Antibody substitutions against an Acinetobacter DsrH/TusB family protein

The surface this antibody Fv covers is a strand of the target, the exposed loop leading into it, and parts of the neighbouring helices and loops. The target is a DsrH/TusB family sulfur metabolism protein from Acinetobacter. All structures and binding effects here are computed, and would take experiments to confirm.

Target sequence: MSYLYLIQADYVATEHALAQLKRVYQTGDAVVVMGDAVLHAQSFAFDHVYILEHDAQMLKTLPEQAQVISYAGFADLSLTYQHCMRFK

Starting Fv: VH: QVHLEESGGGLVKPGGSLRLSCVASGFTFSTQDMSWIRQAPGKGLEWLSYINSDGSTVSNADSMKGRFTISRDNARSSLYLQVHSLRVEDTAVYYCARTFKYVDSFDLSFRHWGQGTLVTVSS VL: QSALTQPPSASGTPGQRVTISCSGSSSNIGSSNVHWYQQLPGTAPKLLIYSNKYLLSGVPDRFSGSRSGTSASLAISGLRSEDEADYYCAAWDDSLDAAVFGTGTKVTVL

Computed backbone of the complex, before any changes:
């Protein structure tokens, strides 16, 4: 049973959110990073990392594991996972 | 460190068959989509085939029809390409690649590549 | 026949800007994102630019990409000898139901 993690923390709080995510993340889980948290994108070294297209406009460099998704793509992704956990 | 290692290439006569293998490490193979891409000597890149993480979806280039079969063994972290009825024009370096497919479209990017295995088809 | 056409070569001296075009159609670049691959001599390709403009980790910021209409462009500013390589654009083609690569551009540093 896989989890979708939503990282919505502000820039300063994202380091703490990342530490919490690292403790719970398991194979097959996915991470969506949005808002100012995307400025930490290089630190989210997980197998399935997604960045909302609107927020990805702040980035020049994308981590090798990351994909950029639309809001429609995020909705489709959310239908794939039965459990969701938000980090603020 | 992500690593992909192809093997199984070699010299074969026209009409022959080979099974190409790709062993993956440094990532969770069973959650990742994969592709085969080839490059004829001195030529450009040609996408051949895609397989999703559980093997339920396969997409093949038209040039592959009836002669090449992609498969995977997640327990062995291995990707395969069975090639039949080889022709001289199939001479190429064959690469496996860790593939990201965009969530709501069939937009593929090839994130990590092996170093390739050479198939030479000659009489 | 390739669905994506690139100039066969491009050259410059160290420090110059080199631009590589990728011409496609409505069935590929016009409806899909473009990715760029660098192939250094004797090595496997590597992904350089993802989804039109995003640099992969470790790629110098003197590389840039853009997509407009049915065409895409890769630019290398501040050209260096280590940039000497073959460059390929790639996109999905809806009419071919396939990923397609451009014809490739050899960049030479003079």
């Amino acid at each position: 049973m896989s989890y979708l993690y939503l990282i919505q923390a502000d820039y300063v709080a994202t380091e703490h959110a990342l530490a919490q995510l690292k403790r719970v993340y398991q194979t097959g889980d996915a991470v969506v990073v949005m808002g100012d948290a995307v400025l930490h994108a290089q630190s989210f070294a997980f197998d399935h990392v997604y960045i909302l297209e609107h927020d990805a406009q702040m980035l020049k460099t994308l981590p090798e594991q990351a994909q950029v998704i639309s809001y429609a793509g995020f909705a489709d992704l959310s239908l794939t996972y039965q459990h969701c956990m938000r980090f603020k | 460190q992500v690593h992909l290692e192809e093997s199984g290439g070699g010299l074969v006569k026209p009409g022959g068959s080979l099974r190409l293998s790709c062993v993956a490490s440094g990532f969770t193979f069973s959650t990742q989509d994969m592709s085969w891409i080839r490059q004829a000597p001195g030529k450009g890149l040609e996408w051949l085939s895609y397989i999703n993480s559980d093997g339920s979806t396969v997409s093949n280039a038209d040039s592959m029809k009836g002669r090449f079969t992609i498969s995977r063994d997640n327990a062995r972290s291995s990707l395969y390409l069975q090639v039949h009825s080889l022709r001289v024009e199939d001479t190429a370096v064959y690469y496996c690649a860790r593939t990201f497919k965009y969530v709501d479209s069939f937009d593929l990017s090839f994130r990590h590549w092996g170093q390739g295995t050479l198939v030479t088809v000659s009489s | 026949q390739s669905a994506l056409t690139q100039p066969p070569s491009a050259s410059g001296t160290p420090g110059q800007r080199v631009t590589i075009s990728c011409s496609g159609s409505s069935s590929n670049i016009g409806s899909s994102n473009v990715h760029w691959y660098q192939q250094l001599p004797g090595t496997a390709p590597k992904l350089l630019i993802y989804s039109n403009k995003y640099l992969l980790s470790g790629v110098p910021d003197r590389f840039s990409g853009s997509r407009s209409g049915t065409s895409a462009s890769l630019a290398i500013s501040g050209l260096r000898s280590e940039d000497e390589a073959d460059y390929y654009c790639a996109a999905w083609d809806d009419s071919l139901d396939a990923a397609v690569f451009g014809t490739g551009t050899k960049v030479t540093v003079l």

H: and L: mark the antibody's heavy and light chains, numbered sequentially along each chain rather than by an antibody scheme. Residues without a prefix belong to the target. At the start, CDR-H3 lies along the A66 to I69 strand and reaches the helix at G73, while CDR-L2 meets the loop around K60 to E64. Each design is compared with the parent sequence, meaning the best one so far.

H:F100→S + H:D104→E, both in CDR-H3, appears beneficial to predicted binding. Serine gives up the ring's contacts with Q65 and Q67. The longer glutamate keeps the hydrogen bond to S70, adds one to its backbone, and avoids the aspartate's close approach to the like-charged D76. H:K101, H:Y102 and H:V103 also pick up contacts with Q67. Neither substitution can take sole credit, and both go into the parent sequence.

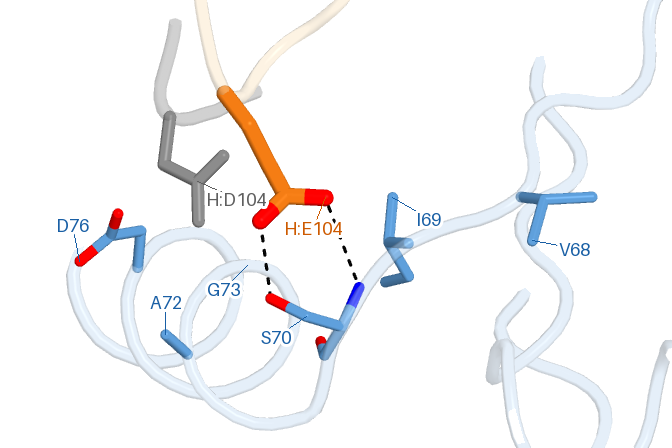
H:D104→E near S70, G73 and D76, with the old side chain gray, the new one orange and target residues blue. Throughout, dashed lines are the polar contacts of just the one model drawn; the text follows the consensus of the predictions, so the two can differ.

With H:R111→L + L:L55→Y, predicted affinity falls steeply, and the Fv has no reliable placement on the target. In the parent, H:R111 hydrogen-bonds to the E64 backbone, which a leucine side chain cannot do. L:L55, in CDR-L2, pairs its backbone with K60 and L62 and rests against K60 and T61, where tyrosine may be too bulky. Either could be responsible.

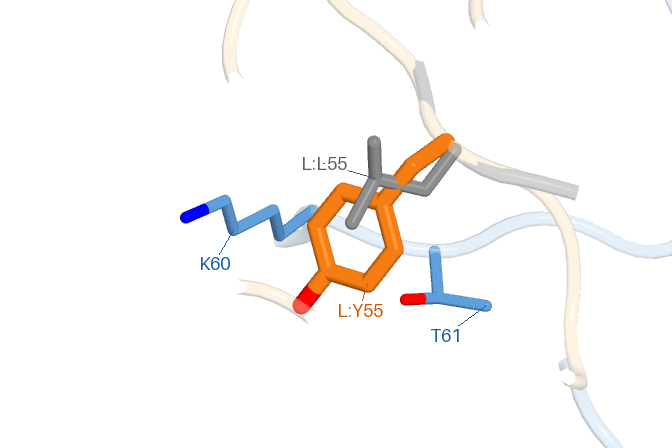
L:L55→Y beside K60 and T61, laid onto the parent's pose.

The predicted affinity conferred by H:E104→R + L:Y54→N trails the parent's by a wide margin. No convincing complex forms, so I can only reason from the old contacts. Arginine might look attractive near D76, but it replaces the acid that bonds to S70. Asparagine, meanwhile, removes a CDR-L2 ring covering the hydrophobic A56, L62 and V68.

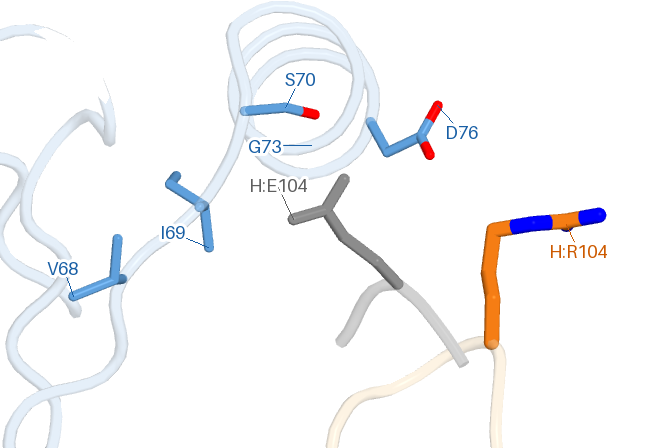
H:E104→R near S70, G73 and D76, superimposed on the parent's pose.

Taken on its own, L:L56→M appears to disfavor binding in the model. Both side chains lie against E64, so the local contact explains little. Nearby, L:S57 loses its backbone pairing with L62 and L:Y50 loses touch with A66, which may outweigh new heavy-chain contacts with D47 and E64.

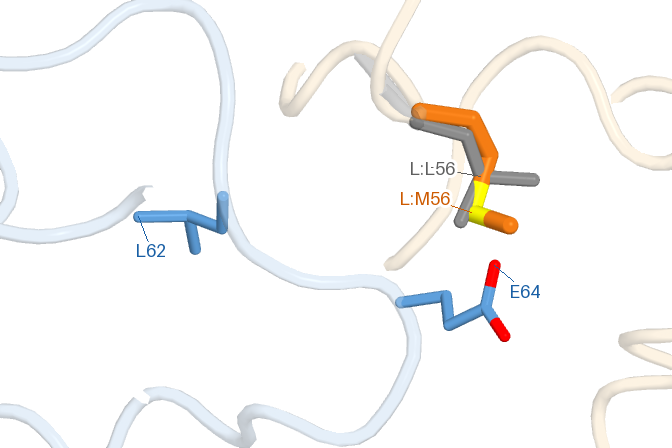
L:L56→M next to L62 and E64.

For H:Y102→F + H:V103→E + L:W92→L, the predicted direction is sharply downward, with no dependable binding mode. H:Y102, which lies against Q67, loses its hydroxyl, and L:W92 in CDR-L3 has no steady contact to lose. My main suspect is H:V103→E, since it puts a charge where valine meets Y50, I69 and L77, but this design doesn't isolate it.

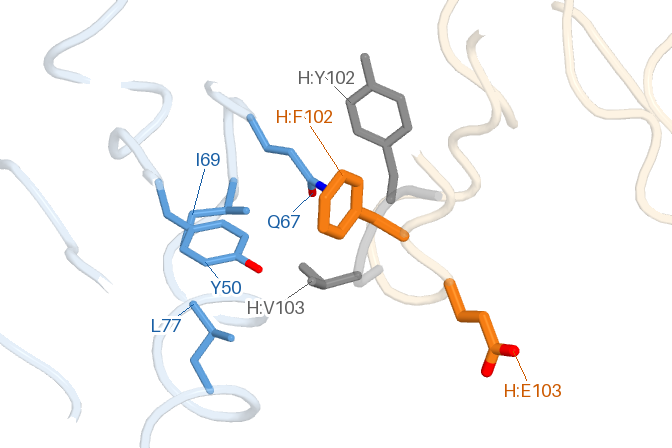
H:Y102→F and H:V103→E with Y50, Q67, I69 and L77, overlaid on the parent's pose.

L:Y50→L + L:L55→Q appears highly detrimental to predicted binding, and the complex becomes uncertain. L:Y50 is a framework residue, yet it touches L62 and A66 and hydrogen-bonds to the backbone of P63 and A66. Leucine has neither its ring nor its hydroxyl. Glutamine also puts a polar group where L:L55 leans on K60 and T61.

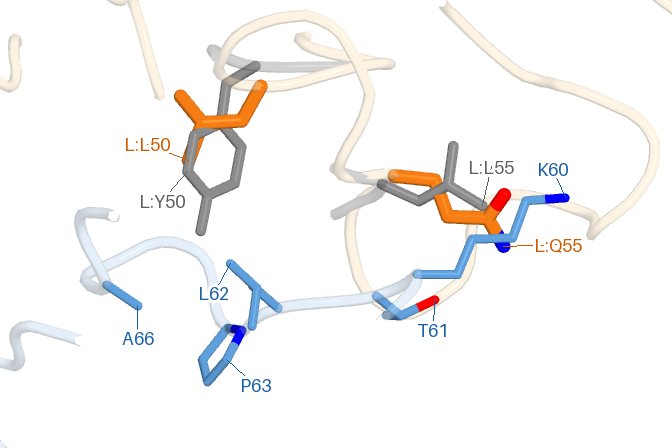
L:Y50→L and L:L55→Q near K60, L62, P63 and A66, placed on the parent's pose.

When the binder takes L:L55→M + L:L56→Y + L:S57→N, its expected affinity drops a long way. This stretch of CDR-L2 normally holds the K60 and L62 backbone, touches E64 and bonds to Q42 through the small serine. Reshaping all of it may spoil that close fit, though without a trustworthy pose the cause stays open.

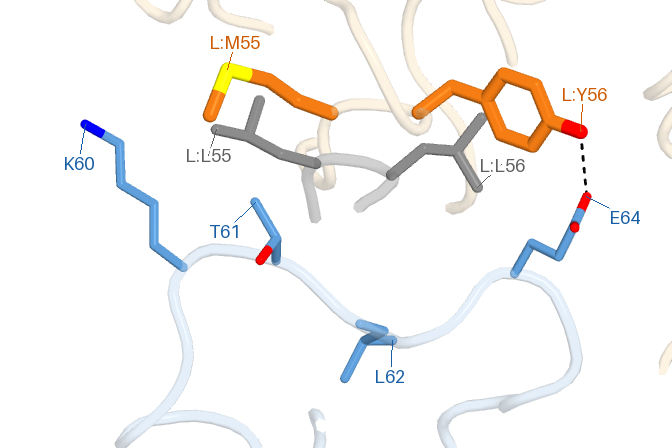
L:L55→M and L:L56→Y with K60, T61, L62 and E64.

The computed affinity of H:K101→I + H:V103→I + L:L55→D trails that of the parent sequence. Aspartate keeps the backbone pairing and even forms a salt bridge with K60. However, H:I101 and H:I103 both lose their backbone hydrogen bonds to Q67, and H:I103 trades Y50 and I69 for D76 while keeping L77. An exposed salt bridge may be poor compensation for a looser hold on the strand.

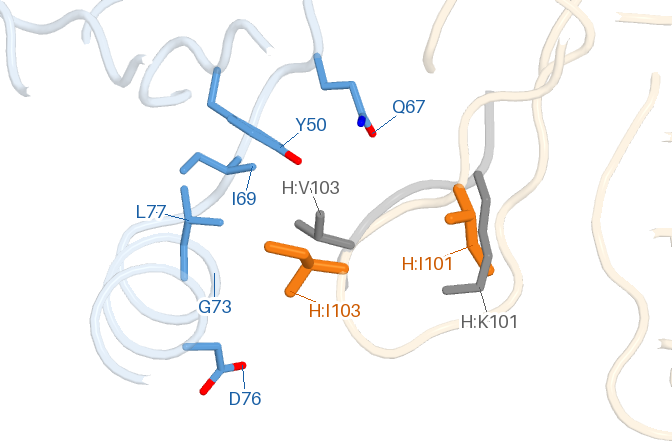
H:V103→I and H:K101→I among Y50, Q67, I69, D76 and L77.

Taken as a set, L:Y54→I + L:L55→N + L:S57→G appears to disfavor binding strongly in the prediction, which finds no secure orientation. Isoleucine is hydrophobic but lacks the broad face that L:Y54 lays over A56, L62 and V68. Asparagine replaces the leucine beside K60, and glycine has no side chain to offer Q42.

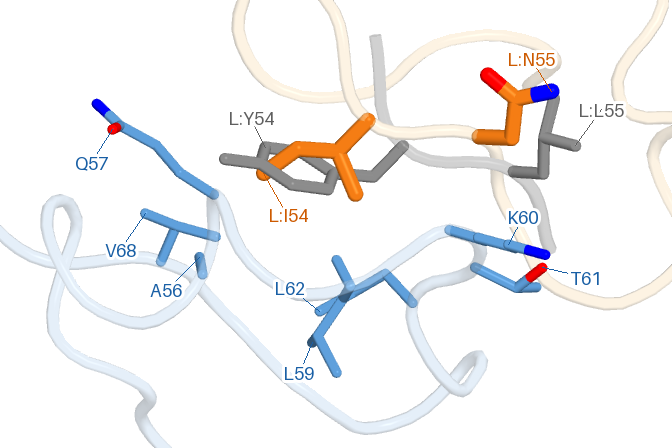
L:Y54→I and L:L55→N near A56, K60, T61, L62 and V68.

For H:Y102→Q, predicted binding moves sharply upward. In the parent, the tyrosine simply leans against Q67, whereas glutamine hydrogen-bonds to the V68 backbone. A slim, flexible amide plausibly suits the strand's exposed backbone better than a bulky ring. Some neighbouring bonds are lost, including that of H:V103 to Q67, but H:R98 gains a salt bridge with D47 and H:S100 reaches Q67. This becomes the parent sequence.

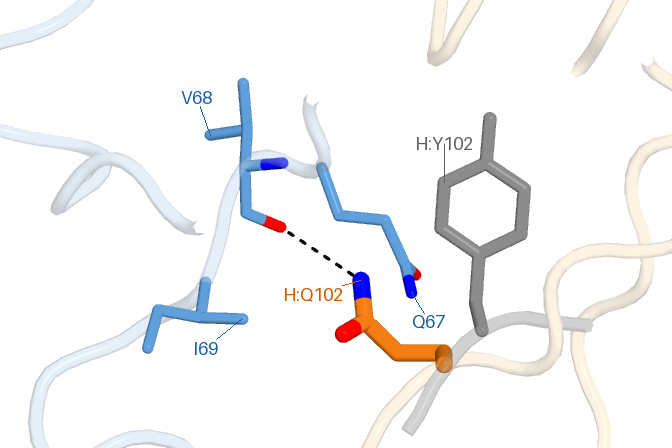
H:Y102→Q alongside Q67, V68 and I69.

H:S100→L + L:L56→I + L:S57→T appears inconsequential for predicted binding. Leucine adds contact with Q65, isoleucine still touches E64, and threonine keeps the serine's hydrogen bonds while nestling against Q42. H:R98 and H:R111 lose contact with Q65, perhaps cancelling the gains. The parent stays.

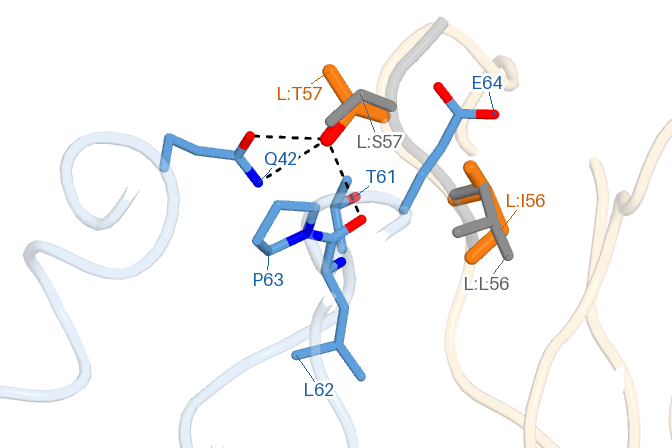
L:S57→T and L:L56→I near Q42, L62 and E64.

With L:Y50→F, modelled affinity falls heavily. In this parent, the tyrosine touches L62, Q67 and V68 and hydrogen-bonds to the V68 backbone. Phenylalanine keeps only L62, and the salt bridge from H:R98 to D47 disappears too. Since only a hydroxyl is removed, that group probably anchors the ring and helps position the wider interface.

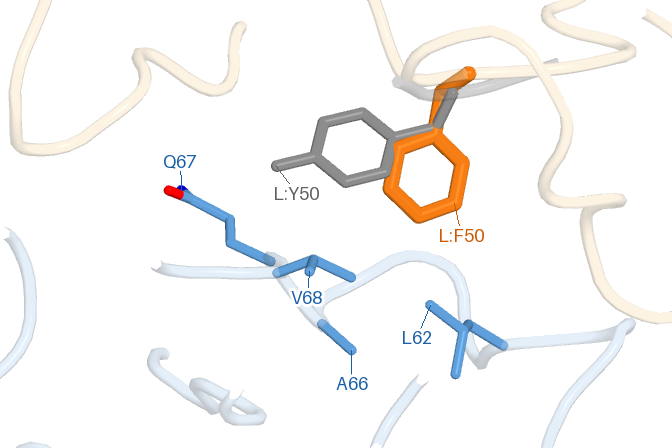
L:Y50→F beside L62, A66, Q67 and V68.

The predicted affinity conferred by H:S100→F + H:E104→D + L:L56→M exceeds the parent's. The restored phenylalanine spans H48, Q65 and Q67. Aspartate keeps the S70 bond and now avoids D76, which the glutamate has come close to, while methionine still touches E64. H:Q102 adds a hydrogen bond to Q67, and H:T28 and H:R98 hydrogen-bond to D47 as the salt bridge is lost. All three substitutions carry forward. They reverse the first design and include one that hurt alone, so their effects likely depend on context, possibly on H:Q102.

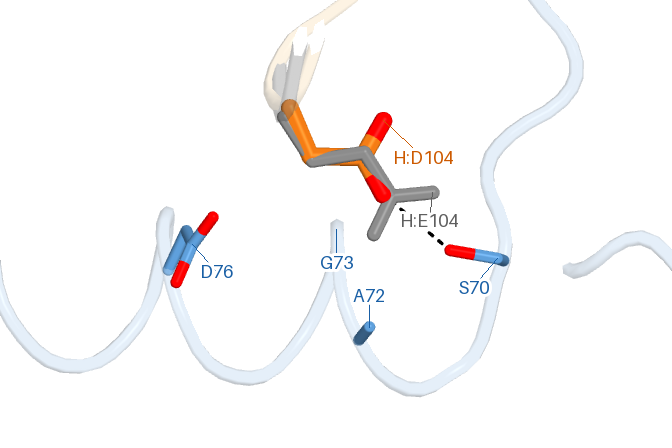
H:E104→D with S70, A72, G73 and D76.

By itself, L:K53→F appears binding-neutral in the model. This CDR-L2 lysine only grazes Q57 and K60, and phenylalanine only grazes K60. The position is probably too peripheral for the ring to help, and the parent is kept.

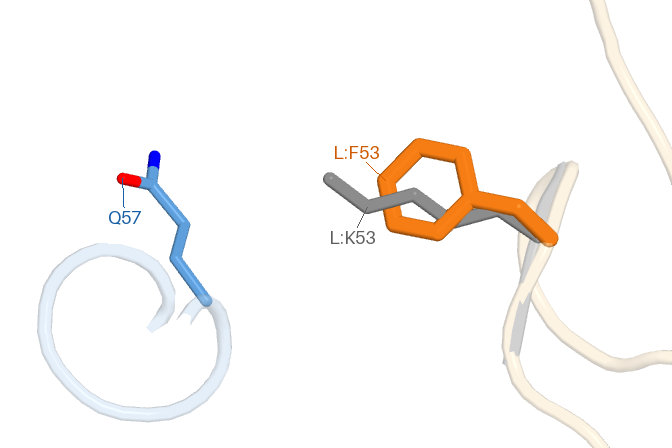
L:K53→F near Q57.

For L:L55→R, the expected direction is steeply downward, and the Fv no longer settles into a credible pose. Leucine lies against K60 while pairing with the loop's backbone. Arginine brings a long, positive side chain beside that lysine, so repulsion or poor fit could undo the pairing.

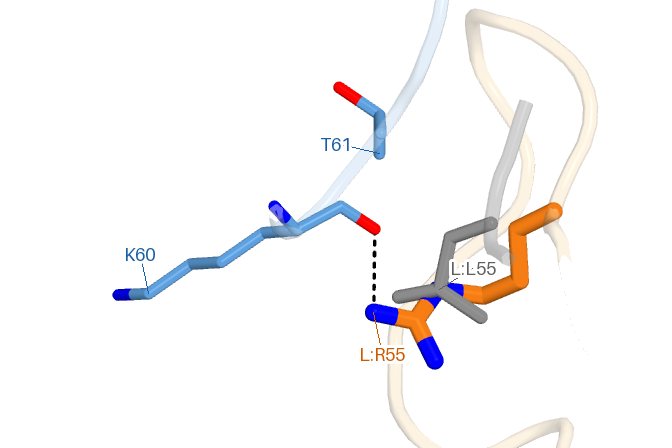
L:L55→R beside K60 and T61.

The best design overall is the one made by H:S100→F + H:E104→D + L:L56→M. It has a confidently modelled interface and far better predicted binding than the start, yet differs from it only by H:Y102→Q + L:L56→M.

Final Fv: VH: QVHLEESGGGLVKPGGSLRLSCVASGFTFSTQDMSWIRQAPGKGLEWLSYINSDGSTVSNADSMKGRFTISRDNARSSLYLQVHSLRVEDTAVYYCARTFKQVDSFDLSFRHWGQGTLVTVSS VL: QSALTQPPSASGTPGQRVTISCSGSSSNIGSSNVHWYQQLPGTAPKLLIYSNKYLMSGVPDRFSGSRSGTSASLAISGLRSEDEADYYCAAWDDSLDAAVFGTGTKVTVL

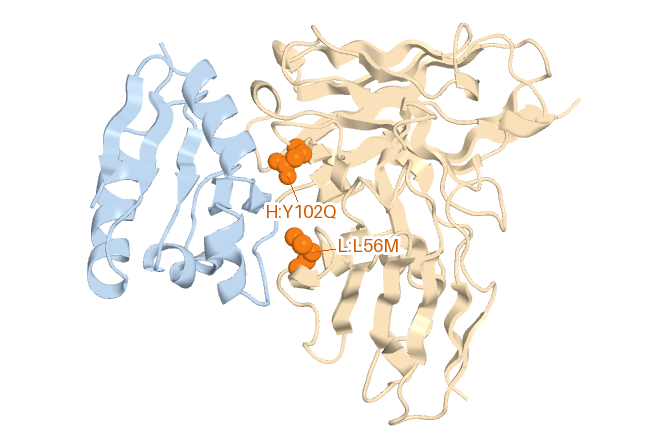
The whole final complex, with the target pale blue, the binder pale orange and side chains that differ from the start as orange spheres.

For this target, the predictions favor hydrogen bonds to exposed backbone, supported by hydrophobic contacts. The clearest preferences are glutamine at H:102 and tyrosine, hydroxyl included, at L:50, both bonding to V68. Leucine at L:55 is favored beside K60, where no design with a replacement matches its parent.

With less direct evidence, they favor tyrosine at L:54 over A56, L62 and V68, valine at H:103 against Y50 and L77, an acid at H:104 for S70, and serine or threonine at L:57 for Q42. H:F100 covers H48, Q65 and Q67, while H:R111 and H:H112 hold E64. L:53 and L:56 look more flexible in what they accept. Avoid arginine beside K60 and removing the L:Y50 hydroxyl, and be wary of a charge at H:103 or of changing several CDR-L2 anchors at once.